The starting design was a 94-residue minibinder against the chemotaxis protein CheY from Bacillales. It sat with its first strand paired alongside a target strand and its second helix lying across a largely hydrophobic surface next to it. All the structures and binding effects here were computed, and none was measured in a lab.

Target sequence: MDKIKVCIVDDNRELVATLEQFISNQPDMEVVATAYNGQDCLEVLNDTEVDVCLLDIIMPHIDGLNV

Starting binder: SKNYIIIKLSVDEDNFIAAFEDILSIKNPHIARTLLEVVKIYLEFSKKRDKDDEEAVKIADKALKIAKDIIADLDNGEDIDDIIKKYYIYFYNN

Co-folded model of the target and the binder:
């Protein structure tokens, strides 16, 4: 019952759905959250118990690319 | 305060090295294998997205080969510490 809690963060919704489907078929893992931008990712990691976060580095290029 | 592992998905050789090392550091062959399959799914997606970037495709293909080789070693029952040592040039460049 102690499944690994996975969070997926990527701005491509099709990729997130593909990864979520794949992980959900694994008996020892579960997707507990998804996020499509960096702000939502921070909220998820603050509010949700997560063991592994899959993070697309390209996502931090949202409004913060200019910094 | 939070105990989680971040696995960065990007088409960059240094990020793949870090991702493979972080995945293997979990020290669980099934979890590591599954996360390597996730990396492969990302890499296949990224090749389609970046198909006109010849360098990005070459980096993605190299990472795909390494991921497949690690998965094969895990499936053969190799100890994760021995696998890390085998791929030392990519993990510890020292």
């Amino acid at each position: 019952m102690d499944k690994i809690k996975v969070c997926i963060v990527d701005d491509n919704r099709e990729l997130v759905a593909t990864l979520e489907q794949f992980i959900s078929n694994q008996p020892d893992m579960e997707v507990v959250a998804t996020a499509y931008n960096g702000q939502d990712c921070l909220e998820v990691l603050n509010d949700t118990e997560v063991d592994v976060c899959l993070l697309d580095i390209i996502m931090p290029h949202i409004d913060g690319l200019n910094v | 305060s939070k105990n989680y592992i971040i696995i960065k998905l990007s088409v960059d050789e240094d990020n793949f090295i870090a991702a493979f090392e972080d995945i293997l550091s979990i020290k669980n062959p099934h979890i590591a294998r599954t996360l390597l399959e996730v990396v492969k799914i990302y890499l296949e997606f990224s090749k389609k997205r970046d198909k006109d970037d010849e360098e990005a495709v070459k980096i993605a293909d190299k990472a795909l080969k390494i991921a497949k080789d690690i998965i094969a070693d895990l499936d053969n029952g190799e100890d994760i510490d021995d696998i890390i040592k085998k791929y030392y040039i990519y993990f510890y460049n020292n």

On the binder's strand, Ile5, Ile7 and Leu9 made backbone hydrogen bonds with target Asp51, Cys53, Leu55 and Ile57. The binder's second helix, from His30 to Phe45, covered target residues including Met29, Phe22, Leu19 and Leu15. Each candidate was made from the best design so far, which I'll call the parent, and compared with it.

The V38A variant was predicted to bind the target more avidly than the starting design. Binder Val38, midway along the second helix, had rested against target Phe22, Ile23 and Leu54, whereas alanine only grazed Leu19, Phe22 and Leu54. Meanwhile, binder Leu9, Tyr42 and Phe45 gained contacts with target Leu55, Asp56 and Thr18, respectively. My inference is that the branched valine propped the helix up, and a smaller residue let the surrounding interface settle. This became the parent.

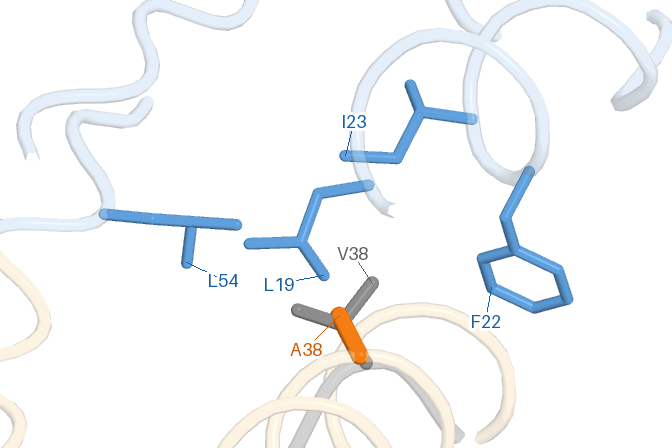
V38A is shown with the old side chain in gray, the new one in orange, and target Leu19, Phe22, Ile23 and Leu54 in blue. In every panel, a dashed line is a polar contact in that particular model; a bond that most other predictions lack is treated as absent in the text.

For I41Y, the call was that predicted binding went sharply down. In the second helix, binder Ile41 had touched target Leu19 and Phe22; tyrosine kept Phe22 but traded Leu19 for Thr18. Despite some gains elsewhere, the recently acquired contacts of binder Leu9 and Tyr42 disappeared. The large ring probably disturbed how the helix sat.

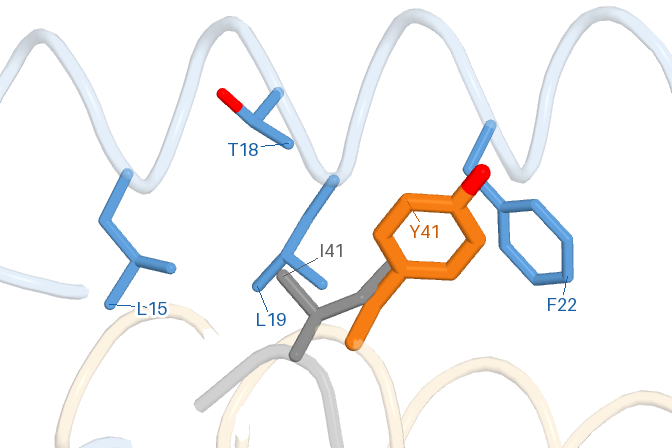
I41Y is shown with target Leu15, Thr18, Leu19 and Phe22.

Checked in silico, I6L+N15I+T34A looked like an upgrade. On the binder's strand, Leu6 kept target Leu55 and added Cys53 and Val67. In its first helix, Ile15 leaned on target Ile57, which asparagine had only brushed. In its second, Ala34 kept target Gln26 and Met29 but gave up Phe22. Better hydrophobic coverage is a plausible reason, though no swap can be credited individually. All three were carried forward with V38A as the new parent.

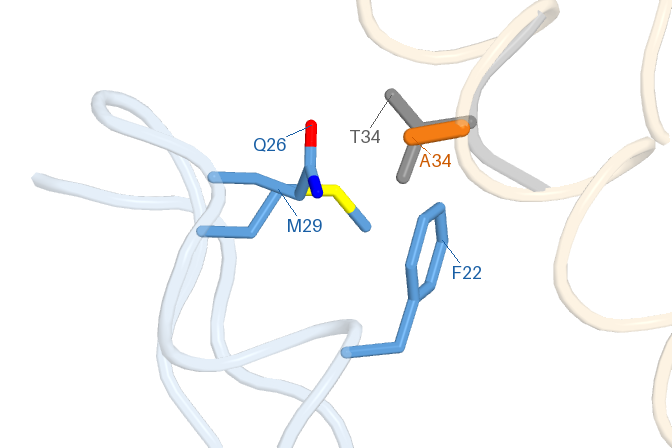
T34A is shown with target Phe22, Gln26 and Met29.

N28Y probably left the binder holding the target about as tightly, according to the prediction. Neither asparagine nor tyrosine at this binder loop position kept in touch with the target, so the ring had little to offer. Binder Ala38 gained contact with target Phe22 without evident benefit, and the parent stayed.

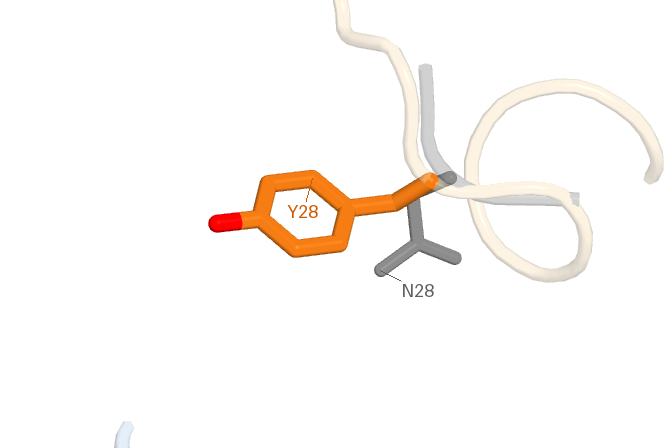
N28Y is shown, with no target residue near enough to draw.

The L64I variant was expected to bind about as well as the parent. This position, in the binder's third helix, made no lasting target contact before or after. Exchanging similar hydrophobic residues away from the interface would be expected to do little, and the swap was not kept.

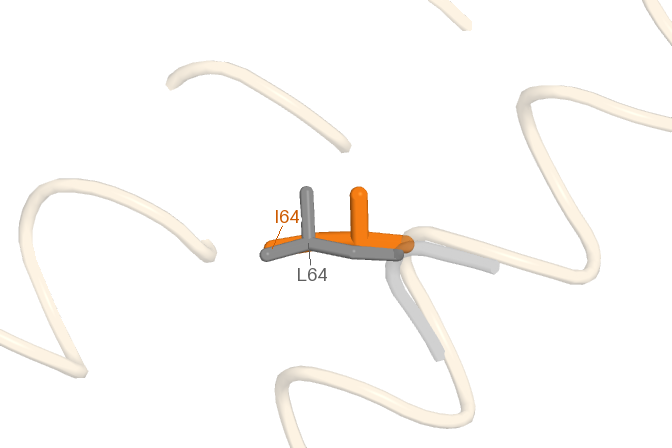
L64I is shown, with no target residue within drawing range.

The computed call for D14L+L24F+I31V was that binding went down. Binder positions 14 and 24, in the first helix, stayed out of steady contact with the target. In the second helix, Val31 kept target Ile4 but lost Asp28 and Met29. That was the visible loss, but the other swaps might have affected the binder's own fold, so the cause could not be assigned.

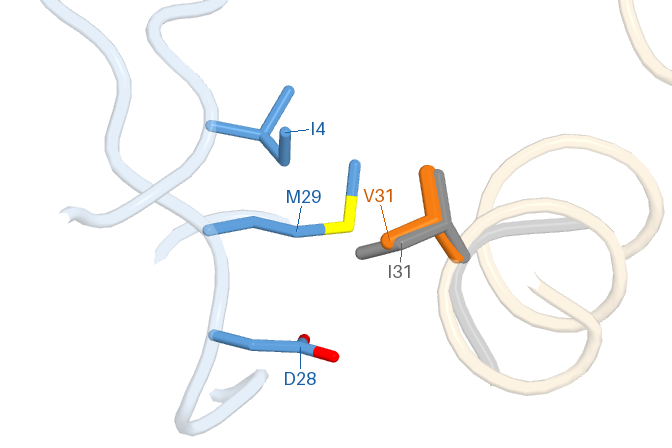
I31V is shown with target Ile4, Asp28 and Met29.

In silico, L6R+L9M+S10T looked like a downgrade. Binder Arg6 only skimmed target Cys53, Leu55 and Asn66, replacing leucine's firmer hydrophobic contacts. Binder Met9 reached target Leu54 but lost the backbone bond to Ile57, and binder Thr10, in the following loop, lost target Ile58. The hydrogen bond from binder Tyr42 to target Asp56 also went. A charge on a greasy patch and a loosened strand end could both have contributed.

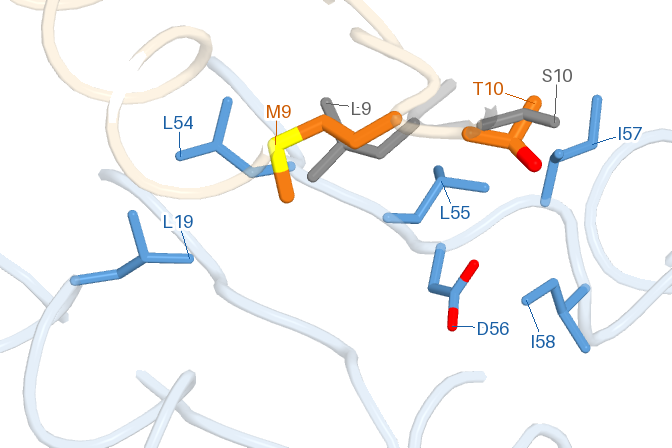
L9M+S10T is shown with target Leu19 and Leu54 through Ile58.

I5T most likely left modelled binding just as tight. Threonine preserved the binder strand's hydrogen bonds to target Asp51 and Cys53. Those use the backbone, and threonine is beta-branched and strand-friendly like isoleucine, which may explain the tolerance. The parent was unchanged.

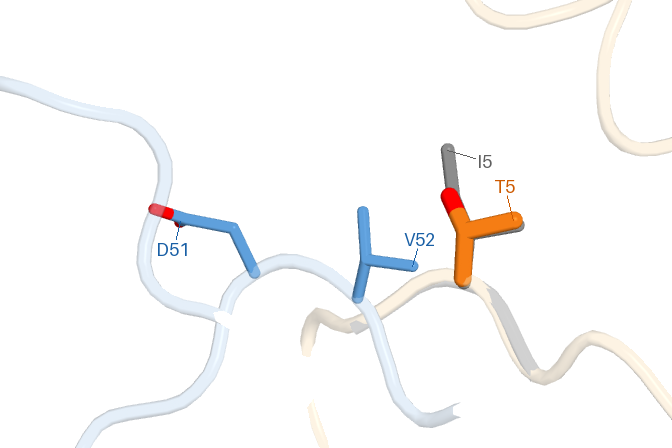
I5T is shown with target Asp51 and Val52.

The Y4N+S10G+F45L variant was predicted to bind far less avidly than the parent. Binder Tyr4, just before the strand, had covered target Leu45, Val50 and Asp51; asparagine retained only Asp51. Binder Gly10 hardly reached target Ile57 and Ile58. On the second helix, binder Leu45 kept target Leu15 but lost Glu14 and Thr18, and binder Ile31 and Ala34 came away from target Met29. Removing aromatic surface at separate edges of the interface seems a likely cause, though the swaps' shares were unresolved.

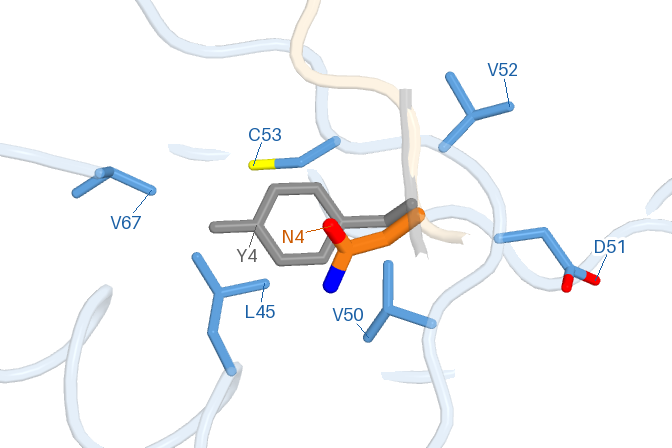
Y4N is shown with target Leu45, Val50, Asp51, Val52, Cys53 and Val67.

For K8Y+L9H+H30N, the prediction was that binding went steeply down. Binder Tyr8 met target Ile57 just as lysine had, but His9 lost the backbone bonds to target Leu55 and Ile57. Binder Asn30 merely brushed target Asp28, where histidine had lain against Pro27 and Asp28. Even the bond from binder Ile5 to target Asp51 vanished, suggesting widespread loosening of the strand. A polar ring may fit poorly at position 9, but it was not tested alone.

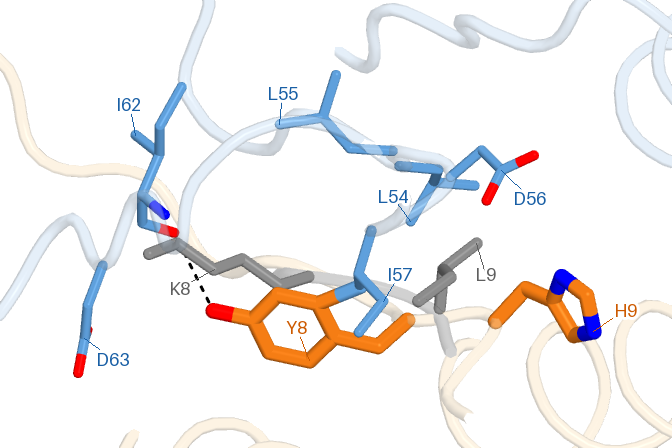
K8Y+L9H is shown with target Leu54 through Ile57, Ile62 and Asp63.

Checked computationally, I5A+E37A+R49A looked like a step down. Binder Ala5 kept its backbone bonds, and binder Ala37 still touched target Phe22. Further along the second helix, Ala49 lost only arginine's faint contacts with target Asp56 and Ile58. The contacts don't explain this well; alanine's weak strand preference or the loss of a positive charge near target Asp56 might have mattered.

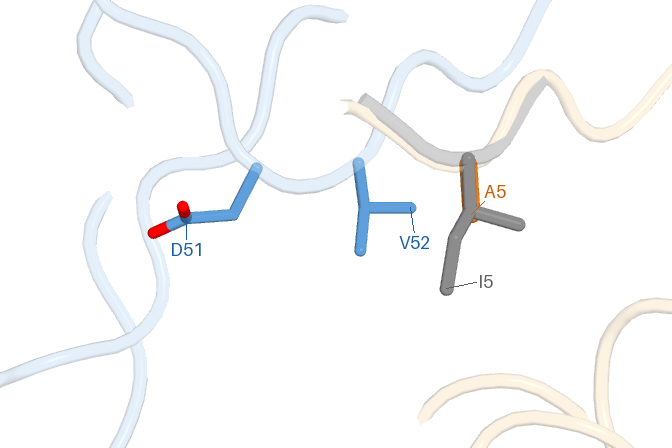
I5A is shown with target Asp51 and Val52.

I5T+S10G+I15V probably left predicted binding about as tight as before. Binder Thr5 maintained the strand pairing, and binder Val15 still met target Ile57. Binder Gly10 had only glancing contacts, and Leu9 lost its packing against target Leu55. The candidate was not adopted, but it suggested that S10G was not the main problem in Y4N+S10G+F45L.

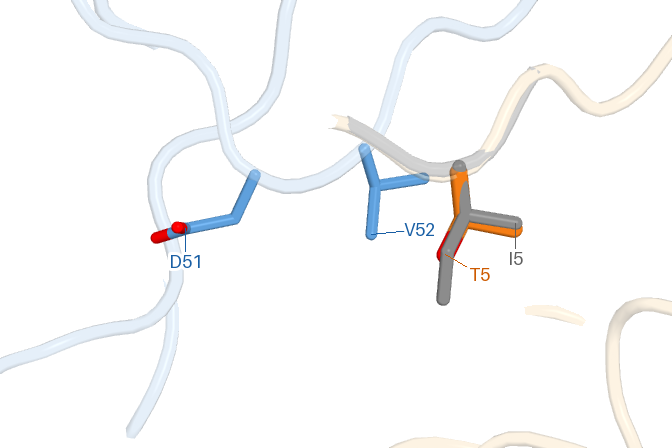
I5T is shown beside target Asp51 and Val52.

The I5R+L9V+I31R variant was expected to bind much less avidly than the parent. Binder Arg5 and Val9 both preserved their backbone bonds, although valine no longer nestled against target Leu55. Binder Arg31 kept target Ile4 but lost Asp28 and Met29. These changes look modest for so large a drop. One possibility is the cost of pulling a charged arginine out of water into nonpolar surroundings.

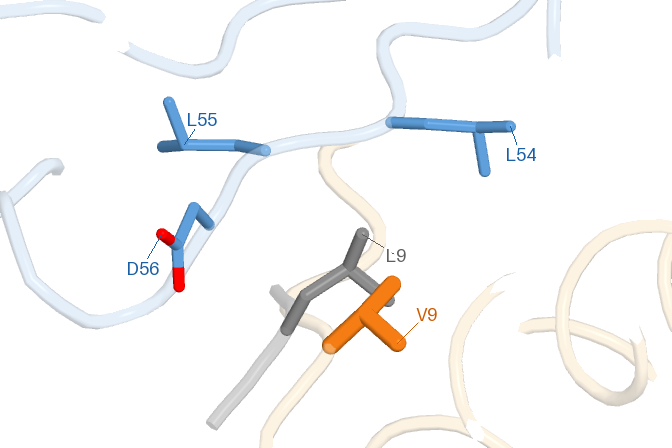
L9V is shown with target Leu54, Leu55 and Asp56.

The call for E37Q was that computed binding stayed flat. Glutamine on the binder's second helix lay against target Phe22 as glutamate had, so the charge apparently mattered little. A new contact between binder Lys2 and target Asn46 brought no clear gain, and the parent stood.

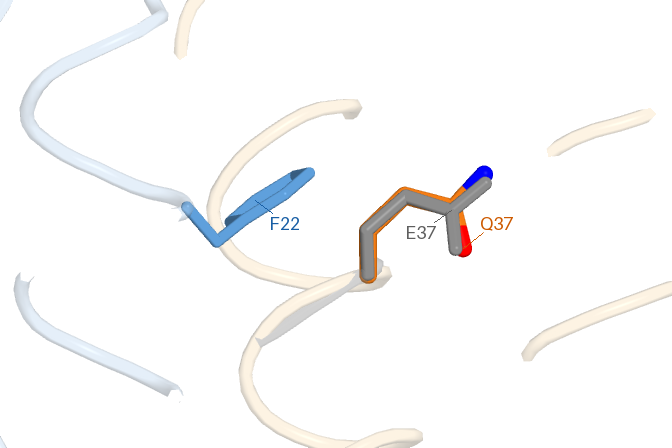
E37Q is shown with target Phe22.

Checked in silico, I31V alone looked like a wash. The shorter binder side chain only grazed target Ile4, Asp28 and Met29, yet remained hydrophobic, which may have been enough. It was not kept. The drop with D14L+L24F+I31V therefore probably came from the first-helix swaps or from the combination.

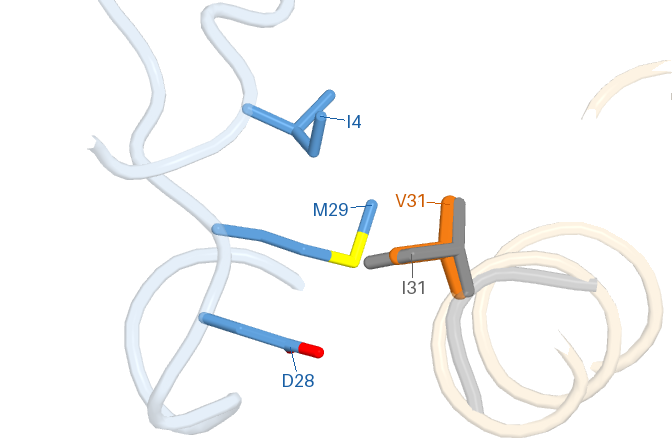
I31V is shown beside target Ile4, Asp28 and Met29.

By the prediction, I7W probably left the binder holding the target far less tightly. Tryptophan, in the middle of the binder's strand, still touched target Leu54 but lost the backbone bonds to Cys53 and Leu55. Binder Ile5 also lost its bonds to target Asp51 and Cys53, and binder Leu9 its bond to target Leu55. The bulky indole likely wedged the strands apart.

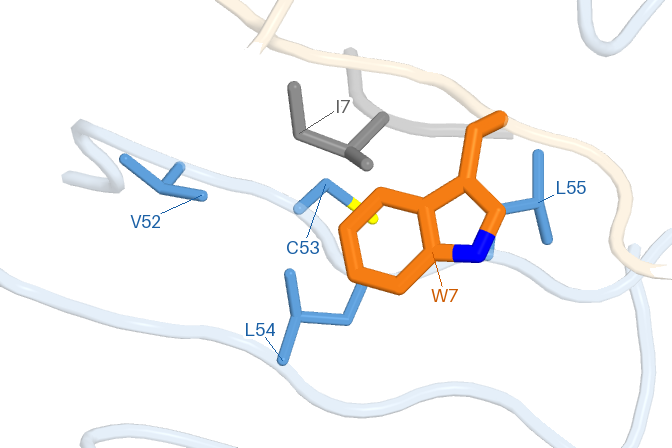
I7W is shown with target Val52, Cys53, Leu54 and Leu55.

The best design overall was I6L+N15I+T34A+V38A, with a confidently modelled interface and far better predicted binding than the start.

Final binder: SKNYILIKLSVDEDIFIAAFEDILSIKNPHIARALLEAVKIYLEFSKKRDKDDEEAVKIADKALKIAKDIIADLDNGEDIDDIIKKYYIYFYNN

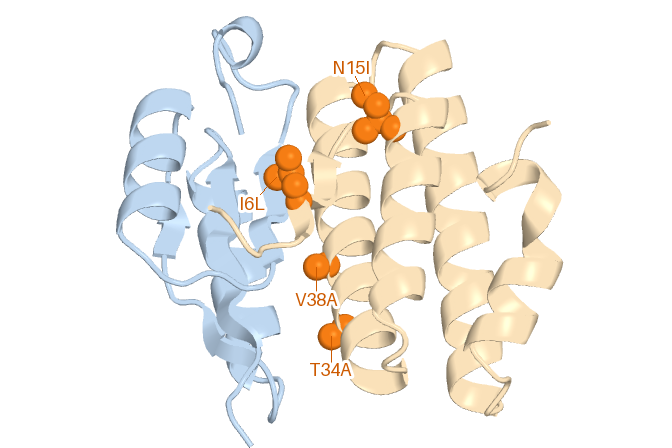
The whole final complex is shown with the target in pale blue, the binder in pale orange, and the side chains changed by I6L+N15I+T34A+V38A as orange spheres.

For this target, the predictions favor a binder strand whose positions 5, 7 and 9 pair with the target backbone from Asp51 to Ile57. That means keeping the medium-sized aliphatic Ile7 and Leu9, with isoleucine or threonine at 5. Hydrophobic residues at binder positions 6 and 15 appear to suit target Leu55, Val67 and Ile57, though their gain was seen only together with Ala34.

On the binder's second helix, the predictions favor a small alanine at 38, isoleucine at 41 against target Leu19 and Phe22, and isoleucine or valine at 31. The binder's aromatic Tyr4, Tyr42 and Phe45 look worth retaining, while position 37 accepts glutamate or glutamine. The clearest things to avoid are bulky rings at binder positions 7 and 41. On the weaker evidence of combined swaps, the predictions also disfavor arginine at 6 or 31, histidine at 9, and shrinking Tyr4 and Phe45 together.